Designing a nanobody against a bacterial dienelactone hydrolase family protein

The target is a bacterial dienelactone hydrolase family protein, with this sequence: MHSEDIEYFIEGVRYLGHLAVPDGTDARPAVLVCHEGPGLTGHPKARARRLADELGYLAFALDYYGDGVPPPIDEMPALLGALRDDPTTTRQRAFAGLDVLLAHPRADRGRVGVIGYCFGGTMALELGRAGAAVQAIVGFHSGLANPSPGDEVRITGKVLVCIGVDDPIIPPSQRATFEEEMNAAGVDWQMILYSGAGHSFTNKSMDGSRPGFVYHEPSDRRSWQAMVNLFDEVFG

The starting nanobody, numbered sequentially rather than by an antibody scheme, is: QVQLQESGGGLVQPGGSLRLSCAASGDIFSIMSMGWYRQSPGKQRELVATIINENIYIHVYSVKGRFTISRENAKNAWYLQMNSLKPEDTGVYYCHAKTRSTPNSWGQGTQVTVSS

Structure prediction before any mutation:
């Protein structure tokens, strides 16, 4: 496995993503990784490398903030709120990352997945709602709300969302609304609820200093395996 | 099918400039990205620059600020403007297209030699 940072520009604005390439020269399943609110830090990059190293997938972790610079902690809530309220920009940045991944010579356009953590999973869902040609969408502890409820939901791939039962930012009513949305659109979807898990349960740096934001090893391990099972099914 | 033809290579002194051209024919409306790769002596083929969907640009760090990829829609042609050339830029330059239906199309390559 080889990994490197990839500089890319959208209309003159700089972004710095992370590419992980499995060994060999043949075409591989391709997976886009959308990072969490703190930015494209060690956690999302390590998950991209893990996809390549453990599963042999071509993986690209996009940079939805730009310039490869994590936002200041005090500015992060406003930046995430702006993206959440602007599905056009969220989709544009997600499609740009997907396009970078799929331009790679080893990307197999018939075997494409997208995963995301926290808001990154919300971005992955927006990519799917917009009709991106992806076979699987996986959200880890991600907001489920559709910012454009009147618009046609164009998801053609399979959806997996992994949610902690105790997640303070993803209430049961949001889960119920998501179920209605997915069923109305005829999507093949799954939701897995993990007892004892809160928000960001996949991120080892979460120590519980913010209530409800804590790493939970069993749920991290089990949700990863659930993703692997879905990818095995859709990538054959 | 997409077919690619490179031109514009040659011998140039250090600090000089060249402009490579890539003409595309065939199923050109299926092209999602067009890029330039190079193969230096004894090395594997490496990315130099790419345009994706007309609005996303990638330039590798070693050529940033010196090379510019561009396109001319009327001619179905892509260009690599290479300025401030260095001996390490020597190699065979390949045009590459990724399409929605055909994963990879490559040109035959054009030699660029930077030497005094």
């Amino acid at each position: 496995m080889h990994s490197e940072d990839i500089e890319y520009f959208i209309e003159g604005v700089r972004y710095l993503g992370h590419l992980a390439v499995p060994d060999g020269t043949d075409a591989r399943p391709a997976v886009l990784v959308c990072h969490e609110g703190p930015g494209l830090t060690g956690h999302p990059k390590a998950r991209a490398r893990r996809l390549a190293d453990e599963l042999g997938y071509l993986a690209f972790a996009l940079d939805y903030y730009g310039d490869g610079v994590p936002p200041p902690i005090d500015e992060m809530p406003a930046l995430l709120g702006a993206l959440r309220d602007d599905p056009t920009t969220t989709r544009q940045r997600a499609f740009a990352g997907l396009d970078v991944l799929l331009a790679h010579p080893r990307a197999d356009r018939g075997r494409v997945g997208v995963i995301g953590y926290c808001f990154g999973g919300t971005m992955a869902l927006e990519l799917g709602r917009a009709g991106a040609a992806v076979q699987a969408i996986v959200g880890f502890h991600s907001g489920l709300a559709n910012p454009s409820p009147g618009d046609e939901v164009r998801i053609t791939g399979k959806v997996l969302v992994c949610i902690g039962v105790d997640d303070p930012i993803i209430p049961p009513s949001q889960r119920a609304t998501f179920e209605e949305e997915m069923n109305a659109a005829g999507v093949d979807w799954q939701m897995i609820l993990y007892s004892g898990a809160g928000h960001s349960f996949t991120n080892k740096s979460m120590d519980g200093s913010r209530p409800g934001f804590v790493y939970h090893e069993p749920s991290d391990r089990r949700s990863w395996q659930a993703m692997v099972n879905l990818f095995d099914e859709v990538f054959g | 099918q997409v077919q690619l033809q490179e031109s514009g290579g040659g011998l140039v002194q250090p600090g000089g400039s060249l402009r490579l051209s890539c003409a595309a024919s065939g199923d050109i409306f299926s092209i999602m990205s067009m890029g330039w790769y190079r193969q230096s002596p004894g090395k594997q083929r490496e990315l130099v620059a790419t345009i994706i969907n007309e609005n996303i640009y990638i330039h590798v760090y070693s050529v940033k600020g010196r090379f510019t990829i561009s396109r001319e829609n009327a001619k179905n042609a892509w260009y690599l403007q290479m300025n401030s050339l260095k001996p390490e830029d020597t190699g065979v330059y390949y045009c590459h297209a990724k399409t929605r239906s055909t994963p990879n199309s490559w040109g035959q390559g054009t030699q660029v030699t930077v030497s005094s």

All structures and changes in binding described here are computed predictions, not experimental observations.

What happens if the binder takes two swaps in CDR2, Ile52Asp and Tyr57Val? Predicted affinity decreases sharply. In the parent sequence, Ile52 rests against Asp99, Val100 and Ala103 on a target helix, while Tyr57 forms a backbone hydrogen bond with Phe9 on a target strand. The mutant cannot be placed reliably on the target. Putting a carboxylate beside Asp99 and two nonpolar side chains is a plausible cause, but either swap could be responsible, and neither is kept.

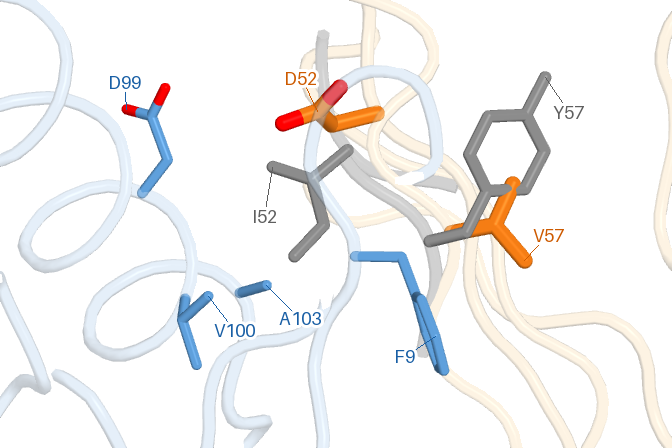
Ile52Asp and Tyr57Val are overlaid on the parent's pose near target Phe9, Asp99, Val100 and Ala103, with old side chains gray, new ones orange and target residues blue. The close-ups each come from a single predicted structure, whose polar contacts are dashed; the discussion ignores those that don't recur across predictions.

What about Lys98Phe, in the binder's CDR3? It is predicted to diminish binding greatly. Lys98 lies against target Leu102, Ala103 and Arg109 and hydrogen bonds to the backbone of His104, Pro105 and Ala107. A phenyl ring cannot make those bonds, which may be part of why no dependable binding arrangement emerges. The parent sequence stays as it is.

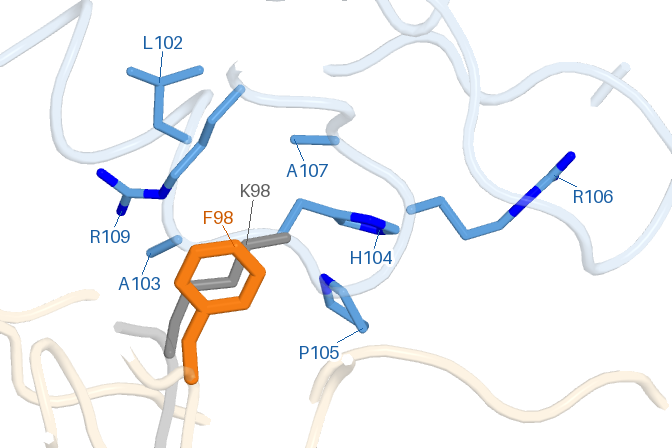
Lys98Phe is shown beside target residues Leu102 through Ala107 and Arg109.

How does the binder fare with Ser33Leu in CDR1 and Tyr57Phe in CDR2? The pair is computed to be unfavorable. Leu33 settles against target Ala103, which serine only grazes, and Phe57 keeps the backbone bond to target Phe9 while making closer contact with it. Binder His59 also gains a backbone bond to target Glu7. However, binder Asn53 loses its hydrogen bond to target Asp99, and binder Ile52 and Ile56 lose contact with target Val100 and Tyr8, respectively. These losses may outweigh the gains, and both swaps are dropped.

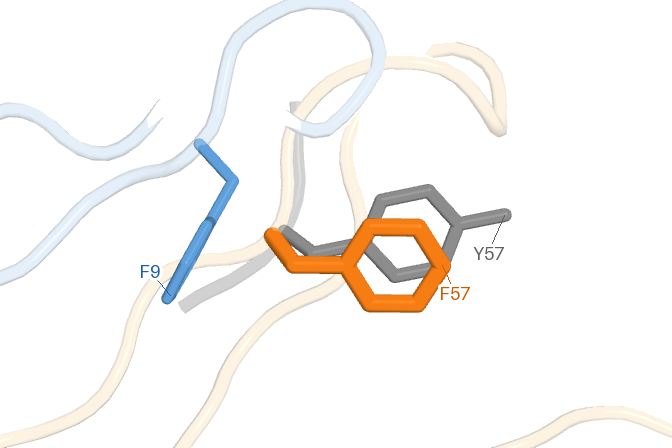
Tyr57Phe is shown with target Phe9.

What does a large aromatic side chain do in CDR2, as in Asn55Trp? It is expected to hurt. Asn55 only brushes target Phe9, Ile10 and Glu11, whereas tryptophan lies against Glu11 and bonds to it backbone to backbone. Yet the binder again loses the bond from Asn53 to target Asp99, and both its Ile56 and Ile58 lose contact with target Tyr8. The bulky ring may gain its place at its neighbors' expense, and it is not retained.

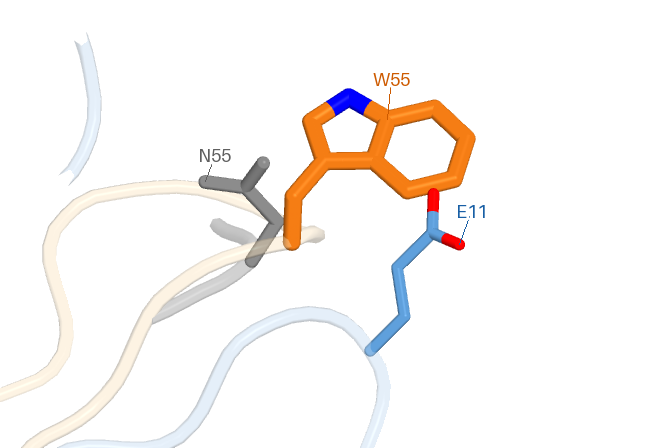
Asn55Trp is shown with target Glu11.

And if CDR3 takes Asn104Pro? Predicted affinity decreases steeply. The binder's Asn104 touches Pro105 in a target loop and hydrogen bonds to its backbone. Proline has no hydrogen bond donor and restricts the shape of the chain, and either property could explain why the mutant has no reliable modelled position. Asn104 stays.

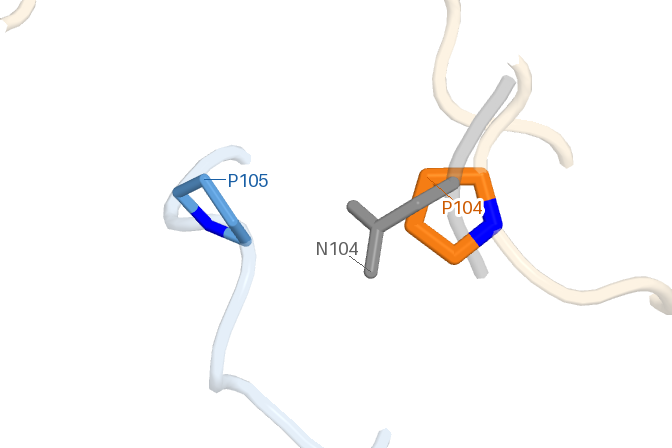
Asn104Pro is shown with target Pro105.

What comes of Ser33Val by itself in CDR1? This swap is predicted to boost binding. Where serine scarcely reaches target Ala103, valine sits against it, and binder Lys98 picks up a hydrogen bond to the backbone of target Leu102. A compact nonpolar side chain seems a good partner for the alanine's methyl group. This mutant becomes the parent sequence.

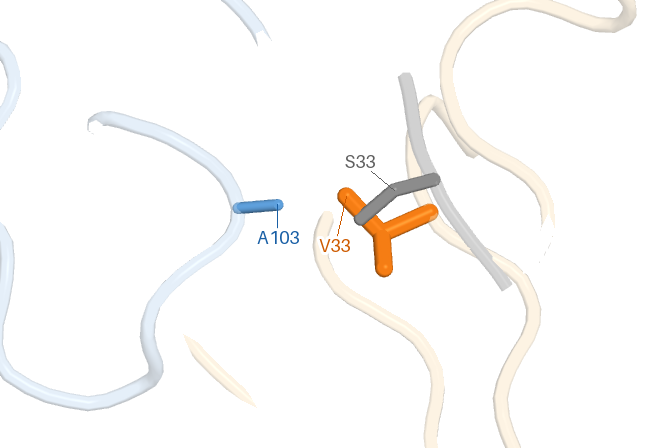
Ser33Val is shown with target Ala103.

What if a CDR2 side chain is removed altogether, with Asn55Gly? The change is computed to be unfavorable. Glycine skims target Phe9, Ile10 and Glu11 much as asparagine does, so the local contacts do not explain it. Elsewhere, binder His96 gains contact with target Pro105, while binder Ile58 and Lys98 lose their contacts with target Tyr8 and Ala103, respectively. Extra loop flexibility is one possible cost. Asn55 is retained.

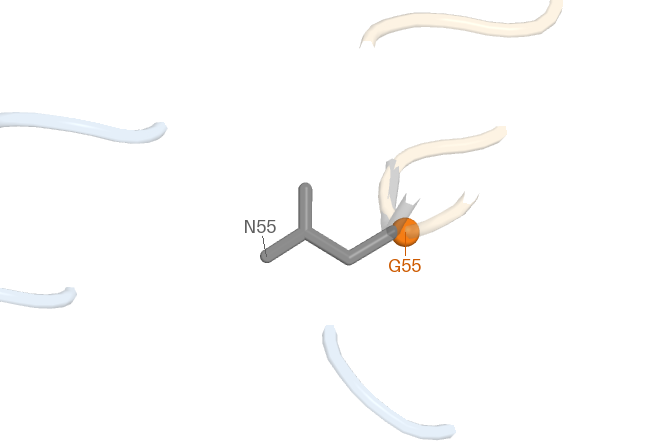
Asn55Gly is shown, with no target residue near enough to draw.

How do Val33Ala in CDR1 and Asn55Arg in CDR2 work together? They are expected to hurt. Ala33 still meets target Ala103, though it offers less nonpolar surface. Arg55 makes only glancing contact with target Phe9, Ile10, Glu11 and Asp99. Binder His96 and Lys98 actually gain contacts, with target Pro105 and Arg109, so the contacts give no clear explanation. The parent sequence keeps Val33 and Asn55.

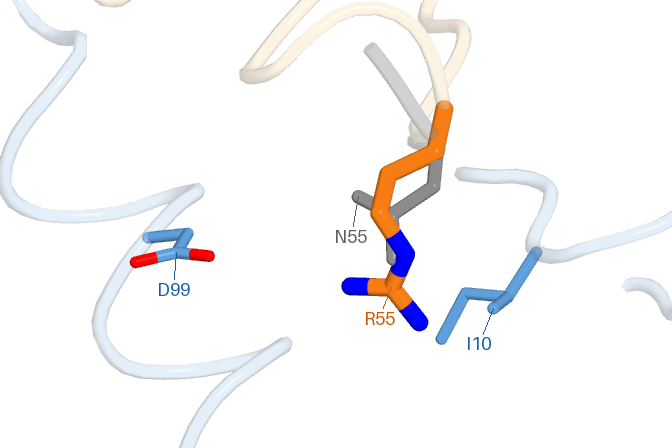
Asn55Arg is shown with target Ile10 and Asp99.

What follows from two CDR3 swaps, His96Tyr and Arg100Asp? Together they are predicted to diminish binding. Unlike the loosely engaged histidine, Tyr96 hydrogen bonds to the backbone of target Ala103 and rests on Pro105. Asp100 gives up the arginine's faint contact with target Arg109. The binder's His59 and Val60 gain contacts along the target strand, but its Glu46 approaches the like-charged target Glu4. It also loses the Asn53 bond to target Asp99 and the contacts of Ile56 and Ile58 with target Tyr8. The local gain seems to be offset elsewhere, and neither swap goes forward.

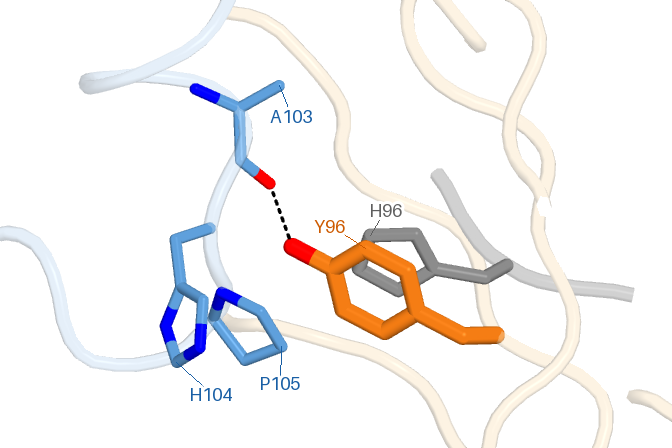
His96Tyr is shown with target Ala103, His104 and Pro105.

Where does Ile58Ala in CDR2, combined with Lys98Asp in CDR3, take the binder? Predicted affinity increases. Asp98 trades the lysine's hydrogen bonds to the target backbone for a salt bridge with target Arg109. Ala58 keeps contact with target Tyr8 but no longer reaches Ile6 or Val100, and the binder's framework Leu47 now meets Ile6 instead. Binder Tyr57 also closes against target Phe9. There are apparent costs: binder Lys64 loses its salt bridge with target Glu7, binder Ile56 leaves target Tyr8, and binder Glu46 nears target Glu4. The new charge pair is an attractive explanation, but the smaller residue at 58 may also let the binder sit differently. Both swaps enter the parent sequence, their contributions unresolved.

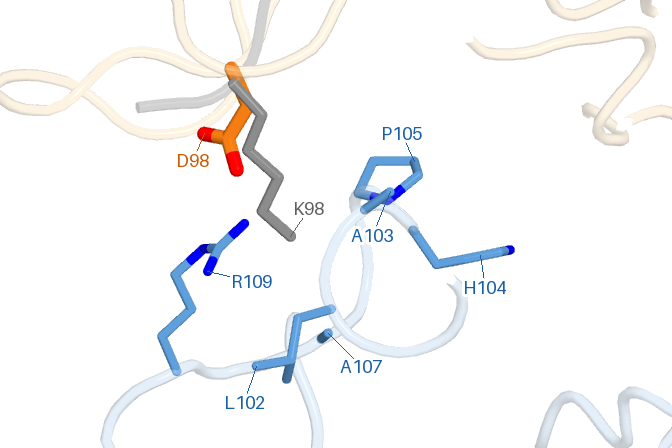
Lys98Asp is shown with target Leu102 through Pro105, Ala107 and Arg109.

What is the effect of Asn55Asp in CDR2 with Asp98Arg in CDR3? It is computed to be strongly unfavorable. In the current parent sequence, Asn55 lies against target Glu11 and shares a backbone hydrogen bond with it, while Asp98 pairs with target Arg109. The swaps would put negative beside negative and positive beside positive. Repulsion is a reasonable guess, although the earlier Lys98 is tolerated and this mutant yields no trustworthy complex to inspect. Both swaps are discarded.

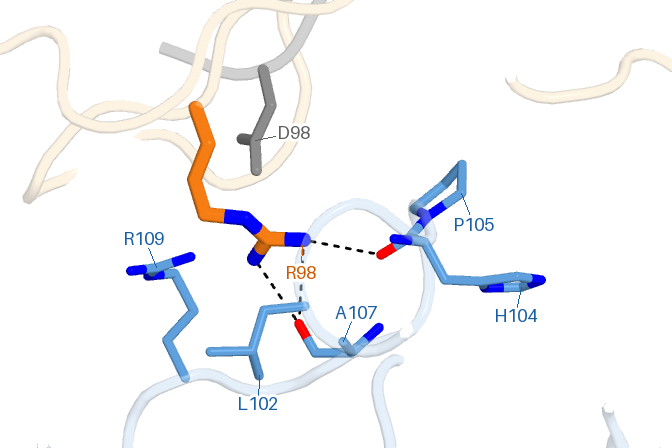
Asp98Arg is shown with target Leu102, His104, Pro105, Ala107 and Arg109.

Does exchanging one ring for another in CDR3, His96Phe, make a difference? It is expected to hurt a great deal. Both rings rest on target Pro105, so that contact says little. Binder Thr50 and Ala58 gain contacts with target Ala103 and Val100, but binder Ile52 loses its hold on those same residues, and binder Leu47 parts from target Ile6. The larger ring may shift how the binder sits, which would also fit the rearrangement in the Tyr96 mutant. His96 remains.

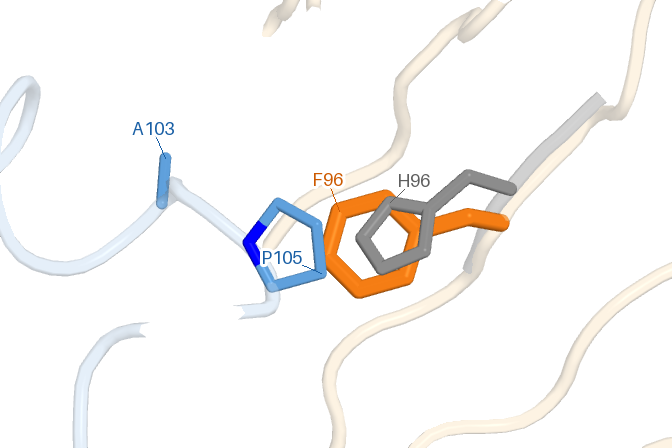
His96Phe is shown with target Ala103 and Pro105.

What do Glu54Arg and Ile56Leu, both in CDR2, bring? They are predicted to boost binding. Leu56 keeps the isoleucine's contacts with target Ala96 and Asp99 and adds Val100, and binder Lys64 regains its salt bridge with target Glu7. Position 54 has no persistent target contact before or after. Leucine's branching may fit the helix better, though arginine could also help at a distance, given the acidic residues on this face of the target. Both swaps join the parent sequence.

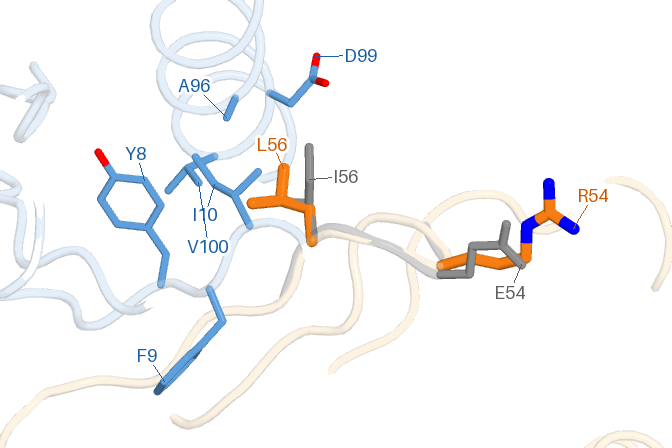
Ile56Leu and Glu54Arg are shown with target Tyr8, Phe9, Ile10, Ala96, Asp99 and Val100.

How does CDR2 respond to Tyr57Arg? Predicted affinity decreases markedly. Tyr57 both lies against target Phe9 and hydrogen bonds to its backbone, whereas arginine hardly reaches it. Binder Asn55 also loses its backbone bond and close contact with target Glu11. The aromatic side chain probably helps hold this stretch of backbone alongside the target strand. Tyr57 is kept.

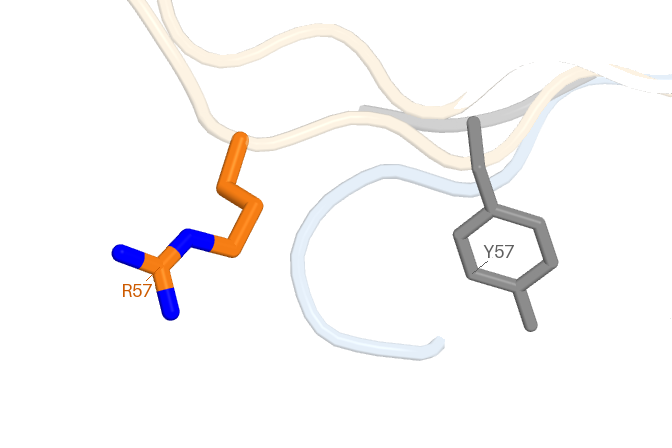
Tyr57Arg is shown with the parent overlaid on the mutant's pose and no target residue near enough to draw.

The best design overall carries Ser33Val, Glu54Arg, Ile56Leu, Ile58Ala and Lys98Asp. It has a confidently modelled interface and is predicted to bind far better than the starting nanobody. Its sequence is: QVQLQESGGGLVQPGGSLRLSCAASGDIFSIMVMGWYRQSPGKQRELVATIINRNLYAHVYSVKGRFTISRENAKNAWYLQMNSLKPEDTGVYYCHADTRSTPNSWGQGTQVTVSS

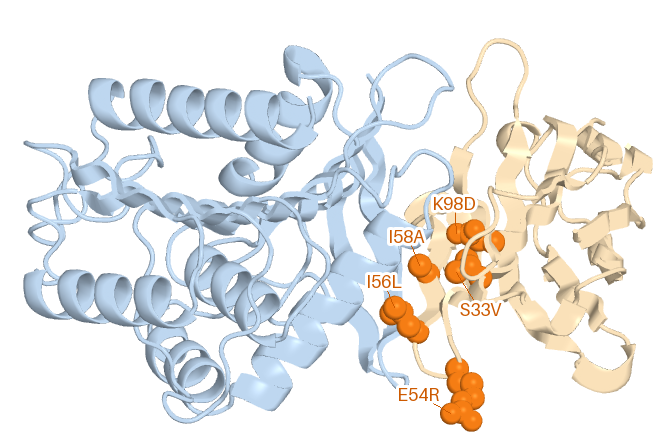
The whole final complex is shown with the target pale blue, the binder pale orange and the side chains that differ from the start as orange spheres.

So what does this target want from a binder? Along its stretch from Asp5 to Glu11, the predictions favor backbone pairing: binder Asn55, Tyr57, His59 and Tyr61 bond to target Glu11, Phe9, Glu7 and Asp5, respectively. Asparagine at 55 and tyrosine at 57 are the preferred side chains among those tried, and binder Lys64 adds a salt bridge to target Glu7. Against the target helix from Ala96 to Ala103, they favor aliphatic side chains, supplied by binder Val33, Ile52 and Leu56. Target Pro105 is cradled by binder Tyr37, Asn104 and Trp106, and target Arg109 pairs with an acidic residue at binder position 98, favored in combination with a small one at 58.

The predictions argue against phenylalanine at binder positions 96 or 98, proline at 104, arginine at 57, and tryptophan or glycine at 55. More tentatively, since the evidence comes from paired swaps, they argue against placing like charges beside target Asp99, Glu11 or Arg109. Above all, they favor keeping the strand, helix and loop engaged together, because a new contact at one position often comes with losses at others.